# Nanobody substitutions against an Smr domain-containing protein

The target, an Smr domain-containing protein: MTRPDSTGEPPPHRLPVEETIDLHAFAPREVVSVAEEYLEAAARKRYREVRLIHGKGTGAQRAAIRALLARHPLVESYSDAPPEAGGWGSTRVTLKLPRD

The starting nanobody, numbered sequentially along its chain: QVQLQESGGGLVQAGGSLRLSCTTSGFTLSFVFISWFRQAPGEEREFVGAIRVRDDSTDYADSVKGRFTISRDNAKNTFYLQMNSLKTEDTAVYYCARLEITASLRLRRVWGQGTQVTVSS

Computed backbone of the complex, before any changes:
């Protein structure tokens, strides 16, 4: 019997619901490259959805993240998080998972 | 084991130059930046500069911009901090650090042990 979150990794054909990274913890110069690497790492772990927390601020960080998401080969779609999950300060991303 | 090792510190006269090295070893899945920080006695550790591993782009603290340069030797997993026009206020223990993404999708900064740089007038 496998606990749902015992390793943070479900069985190979069962995907986690969501994984979240808080980008506030990184210097502005680091944010886009960290997000880029995180999306690739998440897809390798077969996360279908991730959420990037970038904050509202001036909107500059959100805009930089959105530009990355628009060009990233593994991104299927993205949208603002619902209000209860951060709204405009967070972006929900759906990933194109690689087929094995 | 993941390890960072700084070297190249020492005593140098103001106006002089010194090159620090940071050699990284061990197993890693991914990392984003190699960074240099420094800490003078009684002060908090401060950012000096960083290089992004993917494309070698660099960024520097204003206090060192134009005087310090970060580079790498791809063949040897070694990163350099070239320090020119050194000032007595550059005296500190210098640390290299690695920002990496672990297998469990967590972000971790790994620190070296530090190397002393002393700039005399």
């Amino acid at each position: 019997m496998t606990r749902p979150d015992s390793t943070g990794e479900p069985p190979p054909h069962r995907l986690p619901v969501e994984e979240t990274i808080d980008l506030h913890a990184f210097a502005p110069r680091e944010v886009v490259s960290v997000a880029e690497e995180y999306l690739e790492a998440a897809a390798r772990k077969r996360y279908r959805e991730v959420r990037l927390i970038h904050g509202k601020g001036t909107g500059a960080q959100r805009a930089a993240i959105r530009a990355l998401l628009a060009r990233h080969p593994l991104v299927e779609s993205y949208s603002d998080a619902p209000p209860e999950a951060g709204g405009w300060g967070s972006t929900r991303v759906t990933l194109k998972l690689p087929r094995d | 084991q993941v390890q960072l090792q700084e070297s190249g510190g020492g005593l140098v006269q103001a106006g002089g130059s010194l090159r620090l090295s940071c050699t990284t070893s061990g197993f890693t899945l991914s990392f984003v930046f190699i960074s240099w920080f420094r800490q003078a006695p009684g002060e908090e550790r401060e950012f000096v500069g960083a290089i992004r591993v993917r494309d070698d782009s660099t960024d520097y603290a204003d206090s060192v911009k134009g005087r310090f340069t970060i580079s790498r030797d791809n063949a040897k997993n070694t990163f350099y901090l070239q320090m020119n026009s050194l000032k007595t206020e550059d005296t500190a223990v210098y640390y290299c650090a690695r920002l990496e993404i672990t297998a469990s999708l967590r972000l971790r900064r790994v620190w070296g042990q530090g190397t002393q740089v002393t700039v005399s007038s």

All structures here are computer models, and the effects on binding are predicted from them, not measured.

## The CDR loops and the target's helical face

What does V32H+L107Y, in the binder's CDR1 and CDR3, do to the starting design, our first baseline?

It is predicted to impair binding severely. Originally, V32 rests against target S33, V34 and E37, and L107 against target I21, F26 and V34. The mutant cannot be placed reliably. Larger, more polar rings may fit these largely hydrophobic spots poorly.

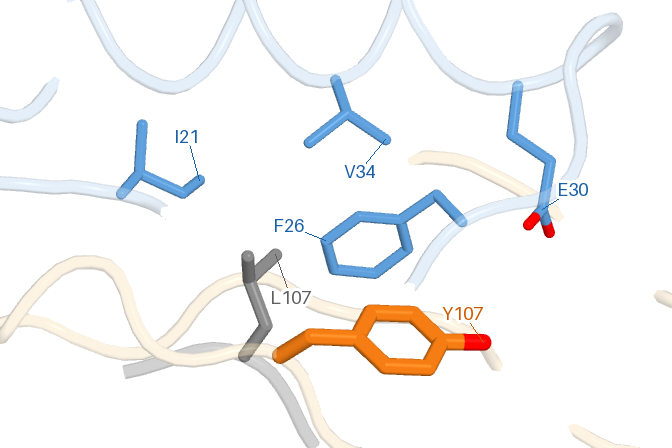
L107Y overlaid on the earlier pose near target I21, F26 and V34, with the old side chain gray, the new one orange and target residues blue. The close-ups each come from a single predicted structure, whose polar contacts are dashed; the text goes by what most predictions agree on, which may be fewer bonds.

How does V32Y+F33Y, within CDR1, fare?

Predicted binding is again greatly impaired. Baseline F33 lies against target E30 and S33, beside the binder's V32. Crowding is plausible, but the mutant has no dependable pose to show it.

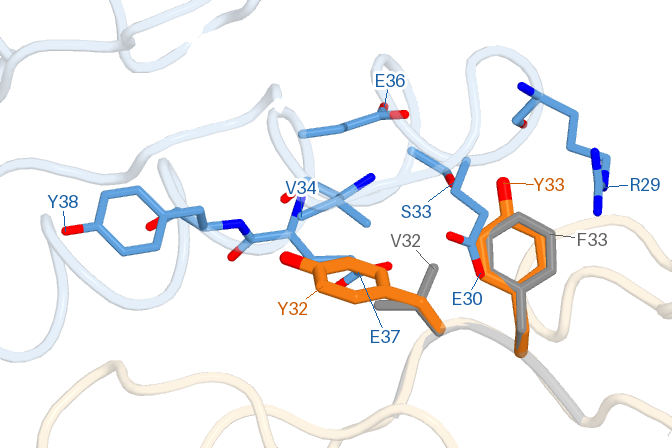
V32Y+F33Y overlaid on the earlier pose near target E30, S33, V34 and E37.

Does D59E in CDR2 make a difference?

Binding is predicted to stay about the same. D59 forms a salt bridge with target R29, whereas the longer glutamate only grazes target R29, E30 and S33. The bridge therefore seems dispensable. The baseline keeps D59.

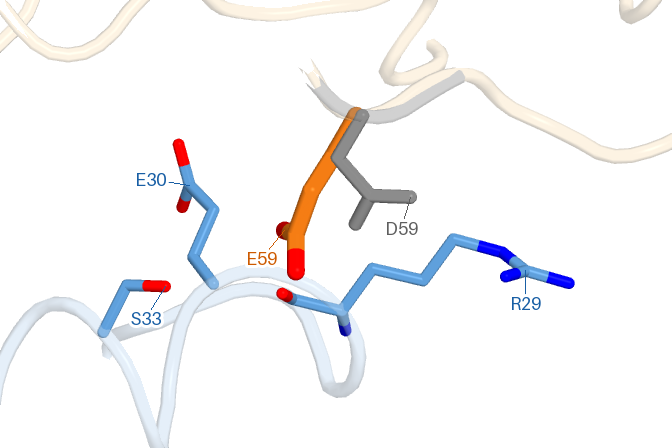
D59E near target R29, E30 and S33, with the old binder overlaid on the new pose.

What follows from L105Q+L107Y in CDR3?

The pair is predicted to impair binding sharply. L105 normally nestles among target A41, A42, K45 and Y47, where a polar amide may be a poor replacement. No reliable pose emerges, and the effect cannot be separated from that of L107Y.

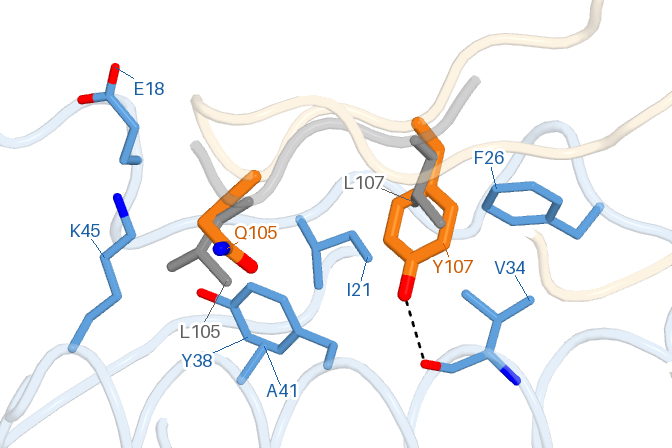
L105Q+L107Y with target I21, F26, V34, A41 and K45.

What happens with L29F in CDR1?

This substitution is predicted to improve binding greatly, and the mutant becomes the baseline. L29 had no steady contact, while F29 lies against target A41, R44 and K45 and makes a backbone hydrogen bond to R44. The broad ring probably suits the alanine and the hydrocarbon stems of the basic side chains.

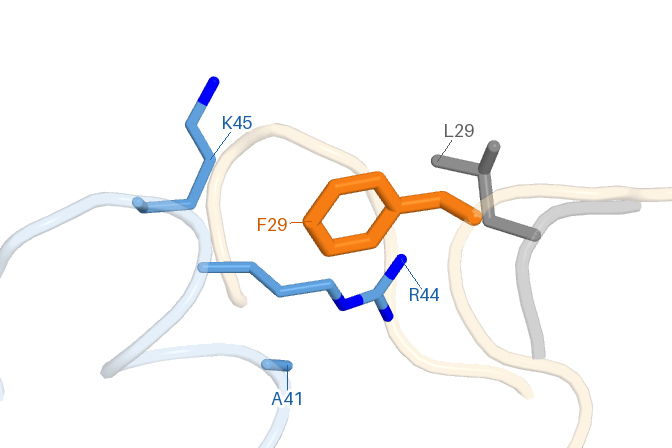
L29F with target A41, R44 and K45.

How does V32I+L107F compare with this baseline?

Predicted binding is essentially unchanged, so neither substitution is kept. I32 touches target E37 as valine did, and F107 adds target Y38 to leucine's partners. Meanwhile, binder F29 loses target A41 and R44, so gains and losses may cancel.

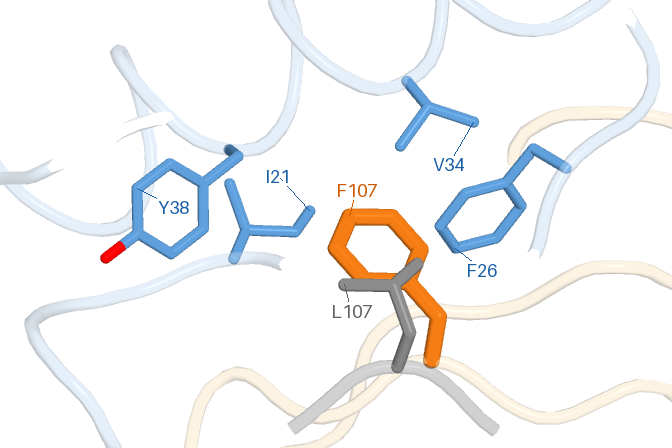
L107F with target I21, F26, V34 and Y38.

## Charged helix residues and their neighbors

What is the effect of R52K+V53I in CDR2?

It is predicted to improve binding, and both substitutions join the baseline. R52 formed salt bridges with target E36 and E37. K52 keeps the E36 bridge and adds a hydrogen bond to target S33, which binder V32 now also touches. Position 53 has no steady contact either way. Lysine may fit better, though its contribution is not isolated.

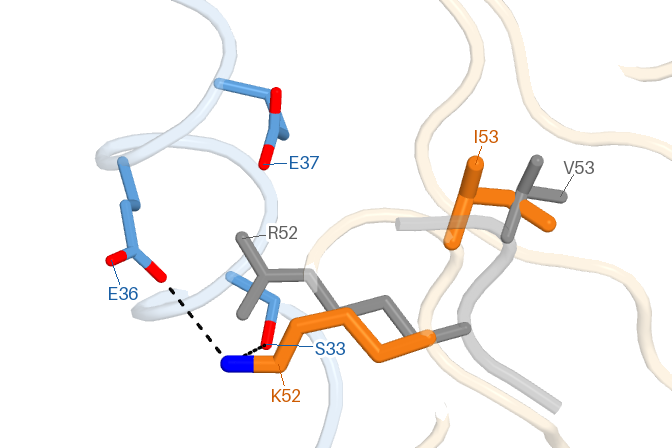
R52K+V53I with target S33, E36 and E37.

Where does S30D+L99I, in CDR1 and CDR3, leave the design?

Binding is predicted to be heavily impaired. D30 gains a salt bridge with target R44, which serine only brushed, and I99 retains contact with target F26. However, binder F29 loses target A41 and R44. Aspartate may compete for R44, although the same loss was tolerated in V32I+L107F.

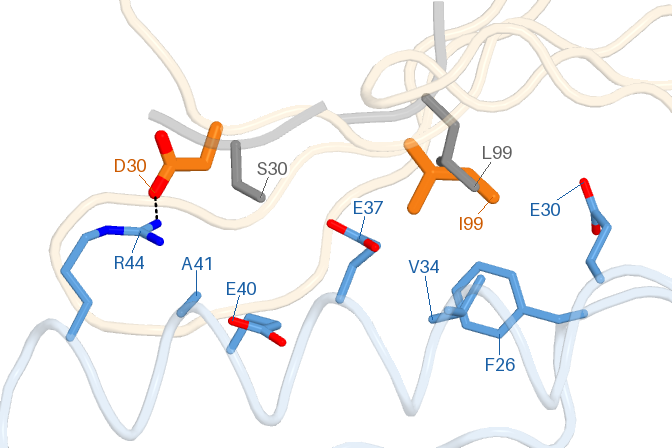
S30D+L99I with target F26, E37, A41 and R44.

What about L105F+R109N in CDR3?

This mutant is predicted to impair binding strongly. Baseline L105 fits among target E19, A41, A42, K45 and Y47, while R109 pairs with target E30. The ring may be too bulky, and asparagine removes a complementary charge, but without a trustworthy pose both remain inferences.

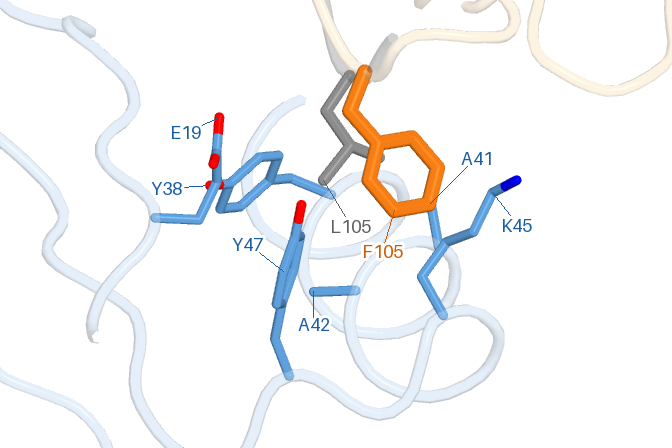
L105F with target E19, A41, A42, K45 and Y47.

What does V32A do on its own?

A large impairment of binding is predicted. Alanine still touches target E37 but loses target S33, and binder F29 slips off target A41 and R44. Valine's branches may brace CDR1 against the helix.

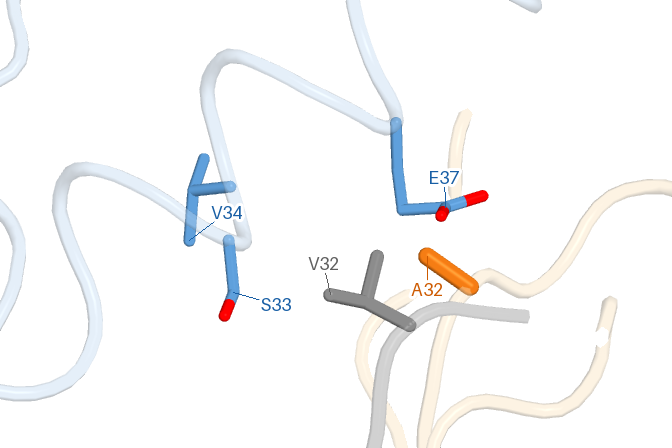
V32A with target S33, V34 and E37.

## Packing by CDR1 and CDR3

How does the design respond to F31L+L107V?

The pair is predicted to improve binding and is carried into the baseline. Neither residue at binder position 31 has a steady contact. V107 keeps target F26 but gives up I21, V34 and Y38. The binder's K52 hydrogen bond and D59 salt bridge also disappear, so the contacts do not explain the gain.

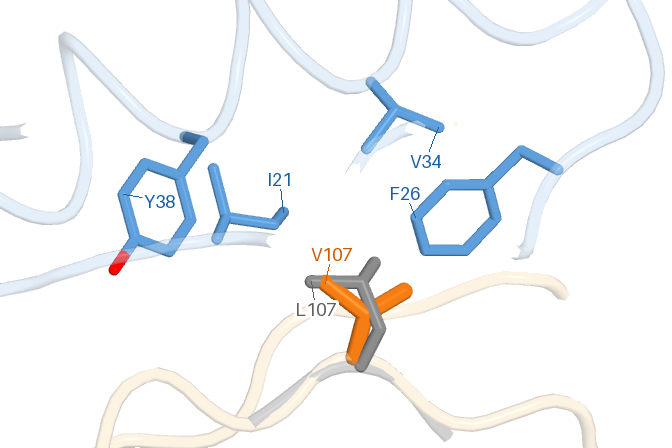
L107V with target I21, F26, V34 and Y38.

What comes of F33R+I101K, in CDR1 and CDR3?

Together they are predicted to impair binding drastically. F33 had covered target E30 and S33, and I101 target E37 and Y38. The mutant has no convincing pose, suggesting that positive charge cannot simply replace this packing, even beside acidic residues.

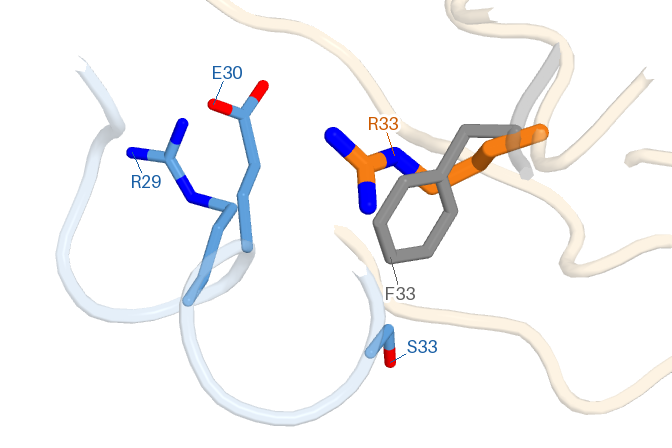
F33R overlaid on the earlier pose near target R29, E30 and S33.

How does F29S+K52R perform?

Predicted binding is severely impaired. S29 loses phenylalanine's hold on target A41, R44 and K45. R52 keeps the bridge to target E36, adding another to E37 and a hydrogen bond to S33. The missing ring is the likelier cause, though arginine may contribute.

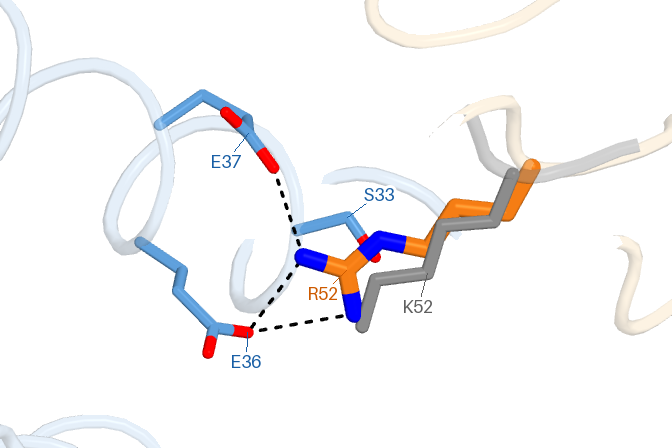
K52R with target S33, E36 and E37.

Does A103D in CDR3 alter the picture?

It is predicted to leave binding much as it is, and A103 stays. Alanine barely reaches target K45, while D103 makes a backbone hydrogen bond to it. No salt bridge appears, which may be why the added charge brings little.

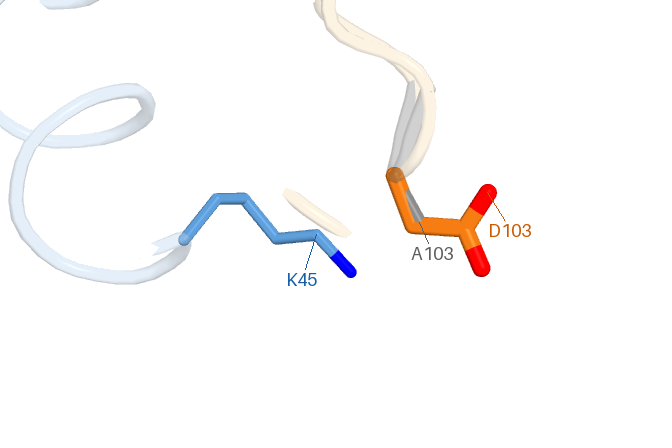
A103D with target K45.

## The middle and flanks of the helical face

What results from V32H+D59W?

Binding is predicted to be greatly impaired. H32 loses valine's contacts with target S33 and E37, while position 59 moves from grazing target R29 to leaning on S33. The pose shifts, and binder F29 leaves target A41 and R44. Either larger side chain could be displacing the nanobody.

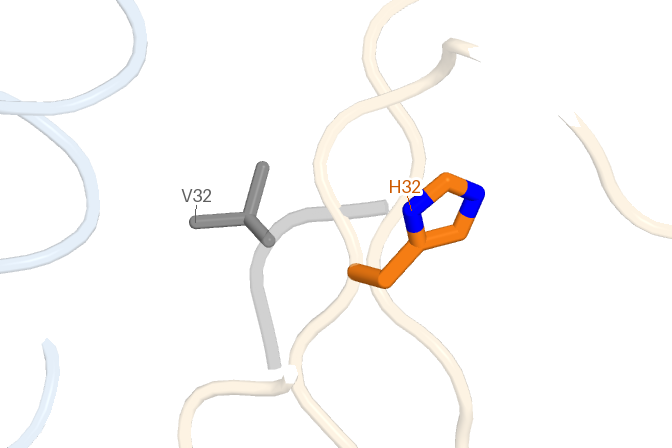
V32H, with the old binder overlaid on the new pose.

How does F29W+L105N turn out?

This combination is predicted to impair binding sharply. Unlike phenylalanine, W29 finds no steady contact, so aromatic character alone seems insufficient. N105 hydrogen-bonds to the backbone of target E18 and touches Y38 and A41, but loses E19, A42, K45 and Y47. The new bond probably cannot repay the lost packing.

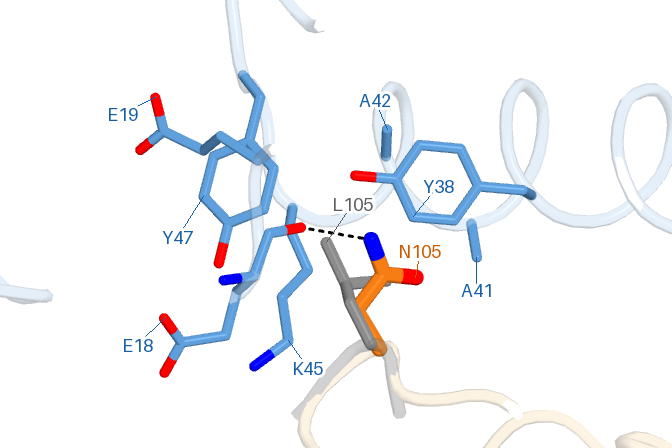
L105N with target E18, Y38, A41, K45 and Y47.

What does V32F+F33Y do in CDR1?

The prediction is a severe impairment of binding. The baseline pair covers target E30, S33 and E37, whereas the mutant cannot be positioned with confidence. The resemblance to V32Y+F33Y suggests excess bulk at position 32, but both mutants also share F33Y.

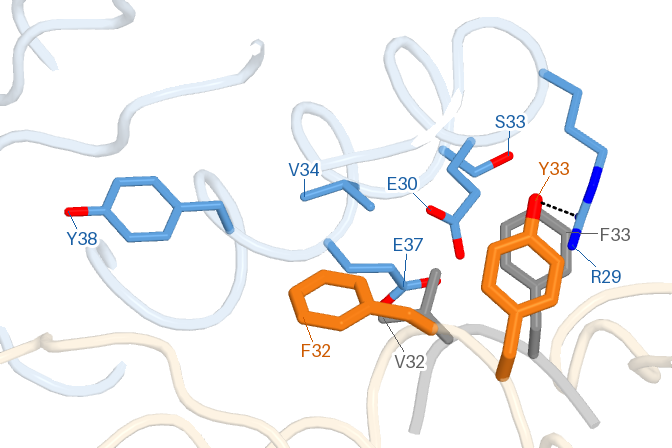
V32F+F33Y with target E30, S33, V34 and E37.

What is the effect of D59G+L99I?

It is predicted to impair binding. G59 loses a glancing contact with target R29, while I99 sits more closely than leucine against target F26, E30 and V34. These contacts do not explain the decline. Glycine's flexibility or isoleucine's branching near the backbone might unsettle the loops.

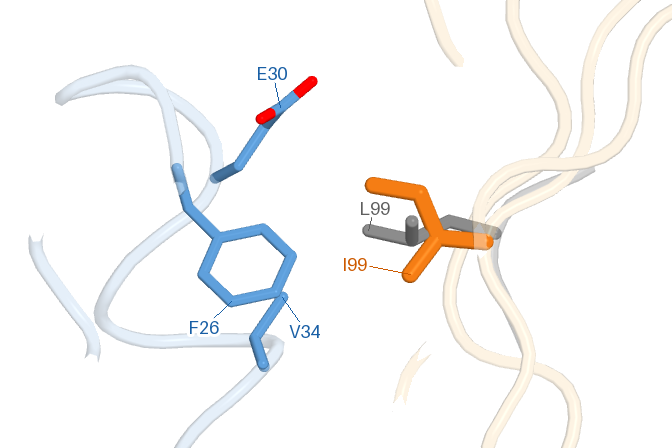
L99I with target F26, E30 and V34.

## The whole interface

The best design carries L29F+F31L+R52K+V53I+L107V. Its interface is modelled with confidence, and it is predicted to bind far better than the start.

Its sequence is: QVQLQESGGGLVQAGGSLRLSCTTSGFTFSLVFISWFRQAPGEEREFVGAIKIRDDSTDYADSVKGRFTISRDNAKNTFYLQMNSLKTEDTAVYYCARLEITASLRVRRVWGQGTQVTVSS

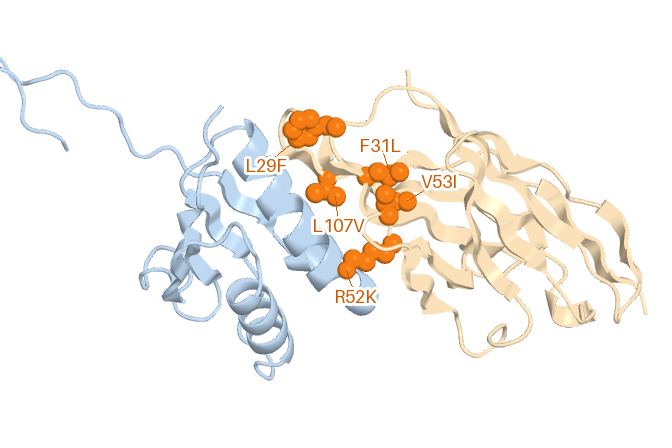
The final complex, with the target pale blue, the binder pale orange and side chains that differ from the start as orange spheres.

The predictions favor closely fitted hydrophobic side chains along the target's helical face. The clearest cases are phenylalanine at binder position 29, against target A41, R44 and K45, and valine at 32, against target S33 and E37. Binder F33, I101 and L105 extend this packing, although they are changed only in paired substitutions, and framework F47 rests on target R29. Position 107, beside target F26, appears to accept several nonpolar residues, with valine in the best design.

Around this packing, the favored design pairs binder K52 with target E36, R54 with target E37 and E40, and R109 with target E30. Binder positions 59 and 103 tolerate D59E and A103D.

The predictions disfavor alanine at binder position 32. They also disfavor every tested pair containing a ring at 32, tyrosine at 107, isoleucine at 99, or a replacement for F29, F33, I101, L105 or R109. Preserving the existing fit generally appears to count for more than adding a hydrogen bond or salt bridge.